Refining a nanobody against ATP synthase subunit delta

The target is the delta subunit of ATP synthase from Candidatus Kuenenbacteria. The site is a mostly helical surface in the N-terminal half of the chain, where nonpolar side chains lie among charged and polar ones.

Target sequence: MNKYEQIKILAAALYGAARDKKQAELEKVVDNFGLHLKGKKLMSLLPEILNELERIYFEDKNIAAVQVISKNKLNDEQLAEIIRLVQNKSGKSARLRQCQDDELIGGTIVRYEDKLLDLSIKNQLTSLKKQLANY

Starting nanobody sequence: QVQLQESGGGLVQAGGSLRLSCAASGRTFGILWMGWFRQAPGTEREFVAAIMPASGSTYYADSVKGRFTISIDKAKNTVYLQMNSLKPEDTAVYYCAALYLFLGFPNYAYWGQGTQVTVSS

In silico complex, binder last:
Amino acid sequence: MNKYEQIKILAAALYGAARDKKQAELEKVVDNFGLHLKGKKLMSLLPEILNELERIYFEDKNIAAVQVISKNKLNDEQLAEIIRLVQNKSGKSARLRQCQDDELIGGTIVRYEDKLLDLSIKNQLTSLKKQLANY
Amino acid sequence: QVQLQESGGGLVQAGGSLRLSCAASGRTFGILWMGWFRQAPGTEREFVAAIMPASGSTYYADSVKGRFTISIDKAKNTVYLQMNSLKPEDTAVYYCAALYLFLGFPNYAYWGQGTQVTVSS
Repeated sequence: MNKYEQIKILAAALYGAARDKKQAELEKVVDNFGLHLKGKKLMSLLPEILNELERIYFEDKNIAAVQVISKNKLNDEQLAEIIRLVQNKSGKSARLRQCQDDELIGGTIVRYEDKLLDLSIKNQLTSLKKQLANY
Repeated sequence: QVQLQESGGGLVQAGGSLRLSCAASGRTFGILWMGWFRQAPGTEREFVAAIMPASGSTYYADSVKGRFTISIDKAKNTVYLQMNSLKPEDTAVYYCAALYLFLGFPNYAYWGQGTQVTVSS
């Protein structure tokens, strides 16, 4: 079994065992999973297993992963408007990650679900309000 | 939302010691695992050590067993990695990670920004 397949199987197994469990049961599931990884000498895969677990969770809960790329850090109001826009357009809950790119000429790029939105900071609120008014 | 902040890295001669800290802040209830991973340039991130706060269970990579000790201060939500008998092979960026309960589900992993550990020969 190759490393990638092993990561997917382990993440899916952890997700399946952990879903719909209460805190005390979750602690046992996670502890037992750790013992399994230790016994198989697979603890080094844990970072990739946890990344895959997050991916499975986002897919299951219909969460859109949103990447915002801008020259300058956006404020909380600007980020909230982007989240609201993506949620309205996708019909999903959104989780946002902000990245700065000093080589960007200007404005803001929003990527989600293979879509790309080019937003300037000056037009961010106006553009979002116009799009929401058509809703 | 949980933030992890690593500290305690630096330059040390072989055979020396360092103590890394990872402080968790924000919503910290429901920490199920905390641990350390490391990555040298051009390599994959590798497991170093982990602790499960509820059971007190600790886990170590074979390469650090006997030299490194992980511990936790639950009151401060802070995990420590005591690194003794350091070798040049231990040179890496060290990352703290946590598995948290979120909305009743342990599917979040958080990573710190990393702290550089350099062991000179």

Residues are numbered sequentially along each chain, not by an antibody scheme. In the starting complex, the binder's CDR1 and CDR2 loops lie against target residues including E27, V30, D31 and M43, while CDR3 reaches target Y15, A18, R19, L50 and Y57. The framework also takes part, with binder F37, F47 and W111 covering target M43, S44, L46 and P47.

Each step makes one or more substitutions in the incumbent, the best binder so far. The structures and binding effects described here are plausible, but all are computed and none is measured.

1. The first substitution is Y110->H, at a CDR3 tyrosine that makes no lasting contact with the target. Predicted binding is essentially unchanged, and the starting design remains the incumbent. The histidine finds no steady partner either, which probably explains why the exchange matters so little.

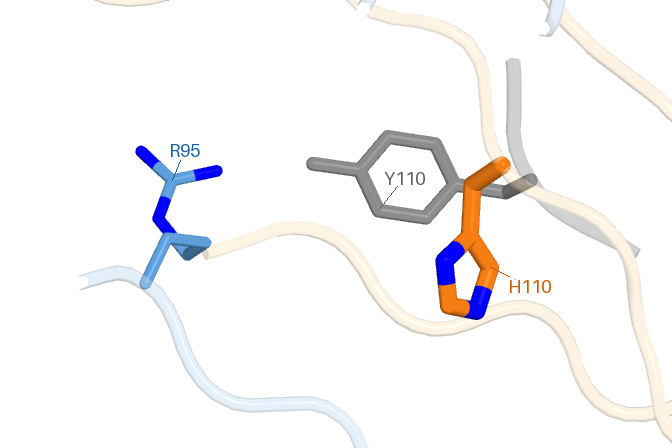
Y110->H near target R95, with the old side chain in gray, the new one in orange and the target residue in blue. Each close-up shows one of several predicted models, with close polar atoms joined by dashes; some don't hold up in repeat predictions, and the text doesn't count them.

2. Y110->M replaces the same unengaged tyrosine with a flexible, nonpolar side chain. The model rates the variant about level with the incumbent, which stays. Methionine also forms no stable contact, suggesting that this position contributes little to the interface.

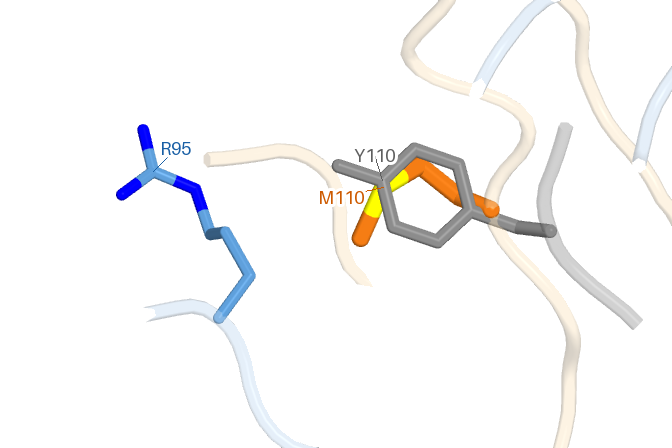
Y110->M, shown with target R95.

3. This step combines W33->L, F105->Y, P106->G and Y108->G. In CDR1, W33 rests against target V30, G34, M43 and L46. In CDR3, F105 contacts target Y15, A18, R19 and Y57, P106 grazes target L53, and Y108 brushes target E54, Y57 and R95. The combination is predicted to strengthen binding, and all four substitutions enter the new incumbent. L33 now only grazes target V30 and G108 target L50, while Y105 and G106 have no steady partners. Binder F37 loses target L46, and binder M52 gains target E27. Since contacts are mostly lost, they do not explain the gain. The glycines may let CDR3 settle more comfortably, but no single substitution can be credited.

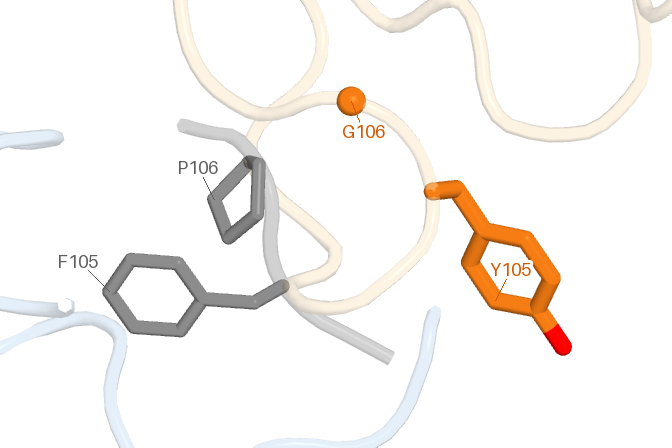
F105->Y and P106->G, with the earlier binder overlaid on the variant's pose and no target residue near enough to draw.

4. L99->E puts a carboxylate in place of the CDR3 leucine that lies against target L50. By the model, the variant is far less likely to bind, and it is set aside. It cannot be placed reliably on the target, so its contacts are unknown. A likely cause is the cost of stripping water from a charge beside a leucine, which offers nothing to pair with it.

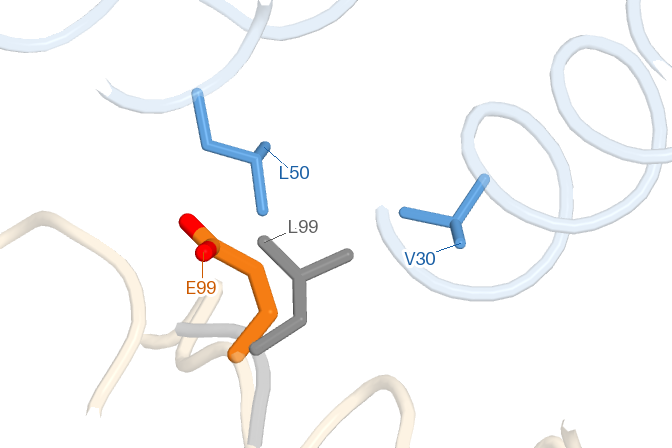
L99->E overlaid on the incumbent's pose, with target V30 and L50.

5. Next come L32->F, L33->D, S57->I and L99->S together. Binder L32 contacts target V30, which binder L33 touches lightly. Binder S57 hydrogen-bonds to target D31, and L99 meets target L50. The set is predicted to destabilize the complex severely, so the incumbent stands. No dependable pose emerges. Two leucines facing nonpolar surface become polar or charged, and a hydrogen-bonding hydroxyl disappears. Any of these changes could contribute, as could the larger ring at 32.

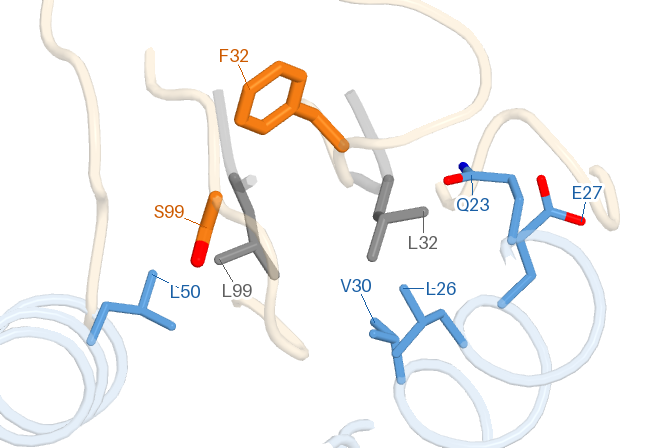
L32->F and L99->S overlaid on the incumbent's pose, with target Q23, L26, E27, V30 and L50.

6. L101->G removes a CDR3 side chain that nestles among target L14, V30 and L53. The change is computed to be unfavorable and is not kept. Glycine makes no lasting contact there, so the loss probably comes from uncovering a hydrophobic patch, perhaps along with loosening the loop.

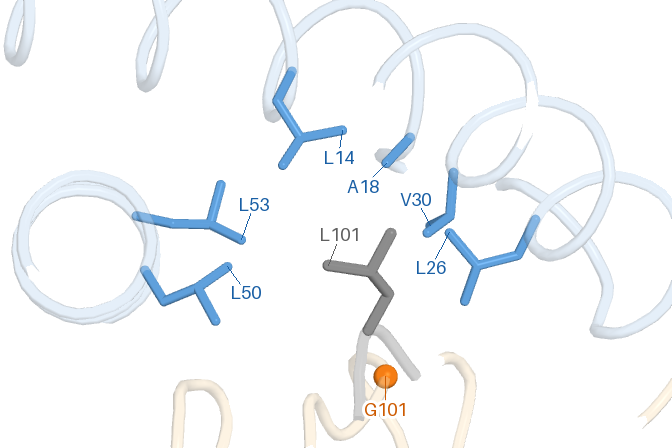
L101->G amid target L14, A18, L26, V30, L50 and L53.

7. With L99->Y, the leucine beside target L50 becomes a large aromatic residue. This is predicted to weaken binding greatly, and the leucine stays. The model finds no trustworthy arrangement for the complex. Tyrosine has ample nonpolar surface, so the result suggests that shape matters too: the space may not accommodate a rigid ring tipped with a hydroxyl.

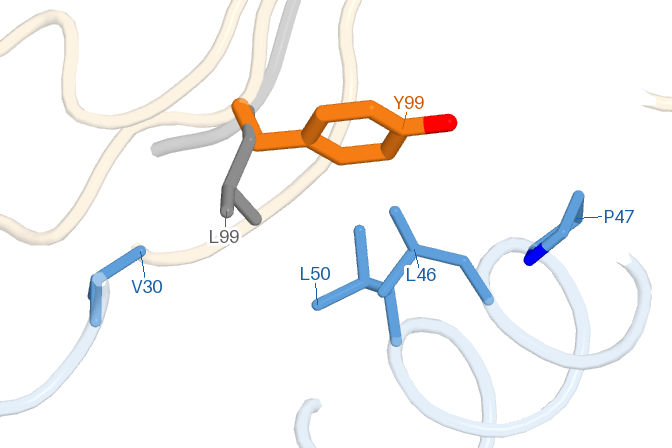
L99->Y with target V30, L46, P47 and L50.

8. L101->Q exchanges the leucine touching target L14, V30 and L53 for an amide of roughly similar size. The variant is inferior by the score and is dropped. Its placement on the target is uncertain. An amide needs hydrogen-bond partners that these target side chains cannot supply, so position 101 appears to call for nonpolar contact more than for bulk.

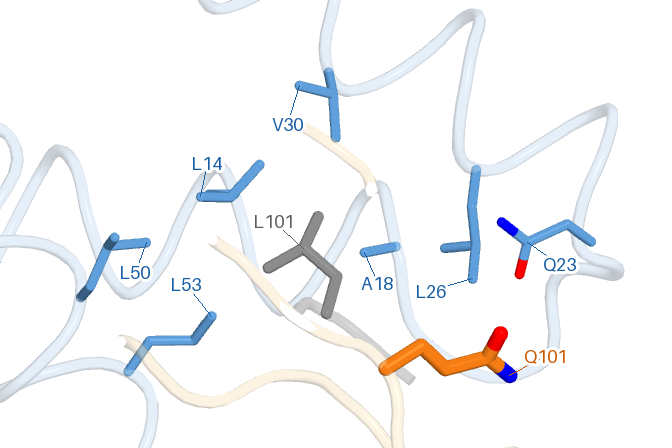
L101->Q overlaid on the incumbent's pose, with target residues including L14, L26, V30 and L53.

9. L99->G deletes the side chain that contacts target L50. Binding is predicted to weaken, and the incumbent is unchanged. G99 only skims target L50, and binder M52 loses target E27. Elsewhere, binder L33 gains target L46, and binder N107 and A109 make backbone hydrogen bonds to target R97 and N51, respectively, evidently without making up the loss. The penalty is smaller than for glutamate or tyrosine, perhaps because a gap costs less than a buried charge or an ill-fitting ring.

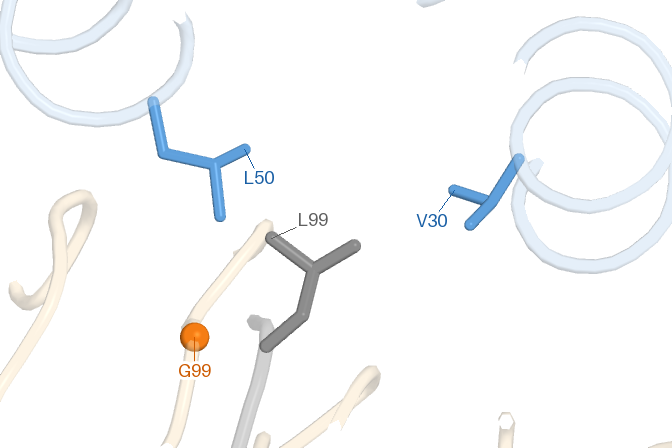
L99->G beside target V30 and L50.

10. This step pairs M52->K with L103->T. In CDR2, M52 lies along target E27, V30 and D31, and in CDR3, L103 leans on target Y15 and Y57. The pair is predicted to destabilize the complex and is discarded. K52 forms a salt bridge with target D31 but gives up methionine's other contacts, while T103 leaves both tyrosines and just reaches target Q23. Among other adjustments, binder Y59 loses its contact with target L35 and its hydrogen bond to the backbone of target D31. The salt bridge may be too little to repay the lost packing, though the two substitutions cannot be judged separately.

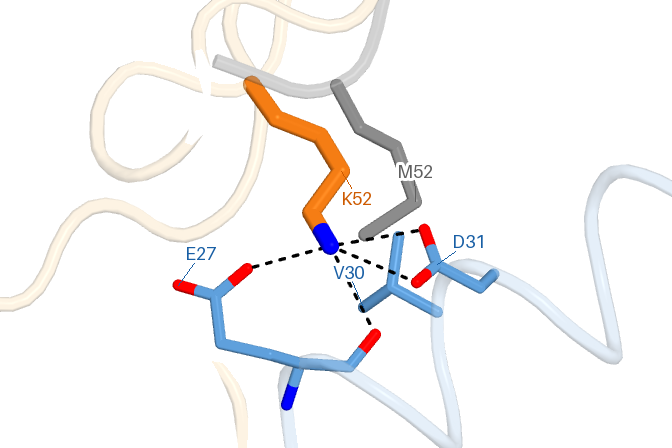
M52->K with target E27, V30 and D31.

11. L32->Y, L103->D, G108->M and A109->D are made at once. Beforehand, L32 contacts target V30, L103 contacts target Y15 and Y57, and G108 and A109 both graze target L50. The model finds this variant less likely to bind, so none is carried forward. Y32 hydrogen-bonds to target Q23 and lies against L26 and E27 on the same helix. M108 reaches target L53, E54 and Y57, D109 sits against target L50, and D103 has no steady partner. Losing the packing at 103 and placing a charge by a leucine may outweigh the new contacts, which need not all be helpful themselves.

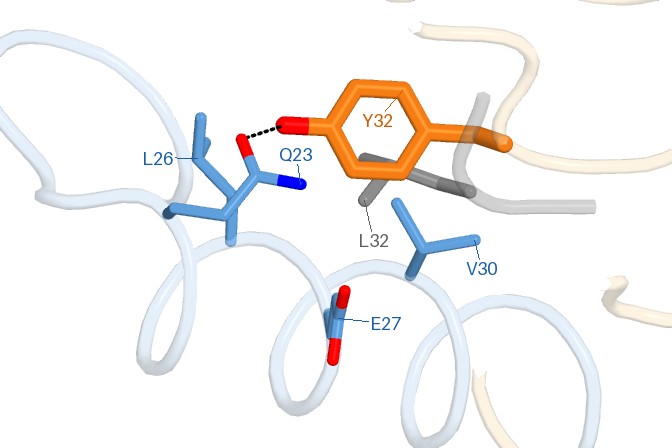
L32->Y with target Q23, L26, E27 and V30.

12. L32->H and G104->I alter the leucine on target V30 and a CDR3 glycine that brushes target Y57. Together they are computed to be unfavorable, and the incumbent holds. H32 keeps target V30 and adds a hydrogen bond to target Q23, binder L101 gains target A18 and L26, and I104 makes no lasting contact. The contacts do not account for the decline. One possibility is that the loop needs a backbone shape at 104 that is easier for glycine.

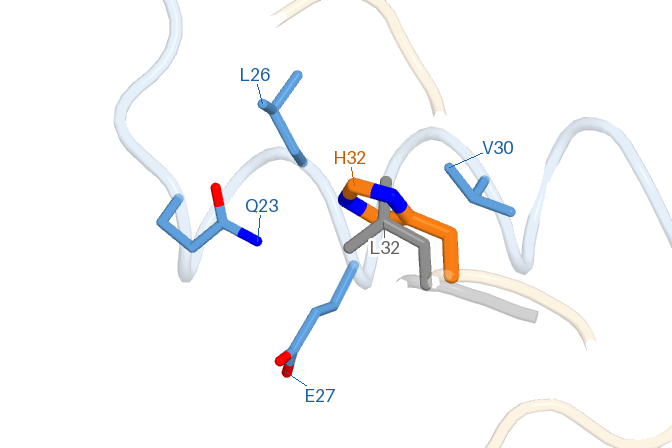
L32->H with target Q23, L26, E27 and V30.

13. M52->T and L101->P replace the methionine along target E27, V30 and D31 and the leucine among target L14, V30 and L53. The variant is superior by the score and becomes the incumbent. The binder shifts on the target, with T52 hydrogen-bonding to target D31 and P101 resting on target L26. Binder G30 gains a backbone hydrogen bond to target Q23, and binder L32 gains target L26 and E27. In exchange, binder Y59 loses its hydrogen bonds to target D31, and binder F47 leaves target S44. Unlike glycine or glutamine, proline offers a nonpolar ring and restricts the backbone, which may suit the new pose. Its share of the gain cannot be separated from threonine's.

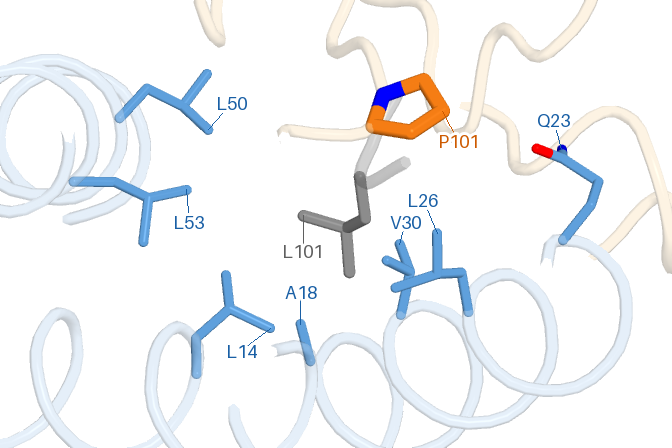
L101->P with target residues including L14, Q23, L26, V30 and L53.

14. N107->I changes a CDR3 asparagine that has only a glancing contact with target R95. The substitution is predicted to stabilize the complex and joins the incumbent. The pose shifts again, and I107 settles against target Y15 and A18. Binder F37 gains target L50, while binder Y59 loses target L35. The branched hydrocarbon probably helps by covering nonpolar surface that binder F105 contacted in the starting design. Because it is made alone, this substitution can take the credit.

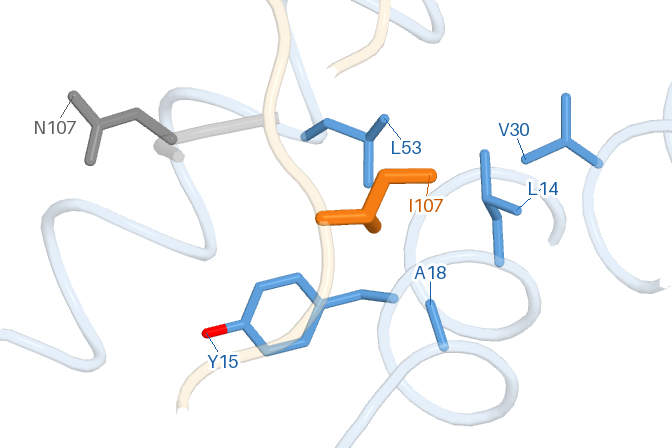
N107->I, with the earlier binder overlaid on the variant's pose, near target L14, Y15, A18, V30 and L53.

15. L32->Y is now made by itself, at a leucine that contacts target L26, E27 and V30. It is predicted to weaken binding, so leucine is retained. Y32 keeps those partners and adds target Q23, but binder G30 loses its backbone hydrogen bond to that glutamine, and binder P101 loses target L26. The larger ring seems to gain its contact at its neighbors' expense. This fits the earlier combinations with a ring at 32, all of which were computed to be unfavorable.

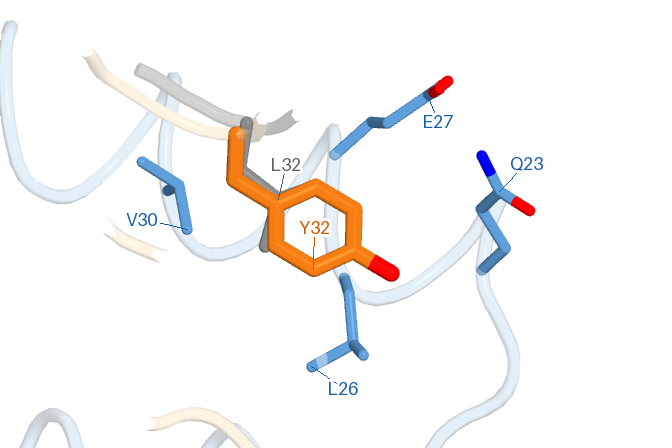
L32->Y beside target Q23, L26, E27 and V30.

The best design overall is the incumbent from step 14, carrying W33->L, M52->T, L101->P, F105->Y, P106->G, N107->I and Y108->G. By the model, it is far more likely to bind than the starting nanobody, although confidence in its predicted interface is moderate.

Final nanobody sequence: QVQLQESGGGLVQAGGSLRLSCAASGRTFGILLMGWFRQAPGTEREFVAAITPASGSTYYADSVKGRFTISIDKAKNTVYLQMNSLKPEDTAVYYCAALYPFLGYGIGAYWGQGTQVTVSS

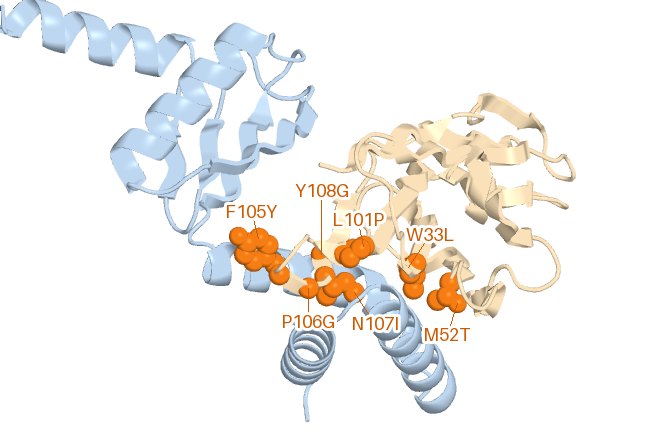
The whole final complex, with the target in pale blue, the binder in pale orange and the side chains that differ from the start as orange spheres.

For this target, the predictions favor compact nonpolar side chains on the hydrophobic faces of the helices. The clearest cases are binder L99 on target L50, binder I107 on target Y15 and A18, and binder L32 on target L26, E27 and V30. Binder position 101 also favors nonpolar contact, from leucine or, together with T52, from proline.

Polar contacts in the final model have specific partners: binder T52 and S55 hydrogen-bond to target D31, binder G30 makes a backbone hydrogen bond to target Q23, and binder E44 forms a salt bridge with target K3. Framework residues F37, F47 and W111 cover target M43, L46, P47 and L50, though no step tests them. Binder position 110 is indifferent to the substitutions tried.

The predictions argue against a charge, a large ring or glycine at binder position 99, glycine or glutamine at 101, and a bulky ring at 32. Less firmly, they disfavor polar replacements for binder L103. An added hydrogen bond or salt bridge does not ensure better predicted binding, so each new contact should be weighed against the packing it displaces.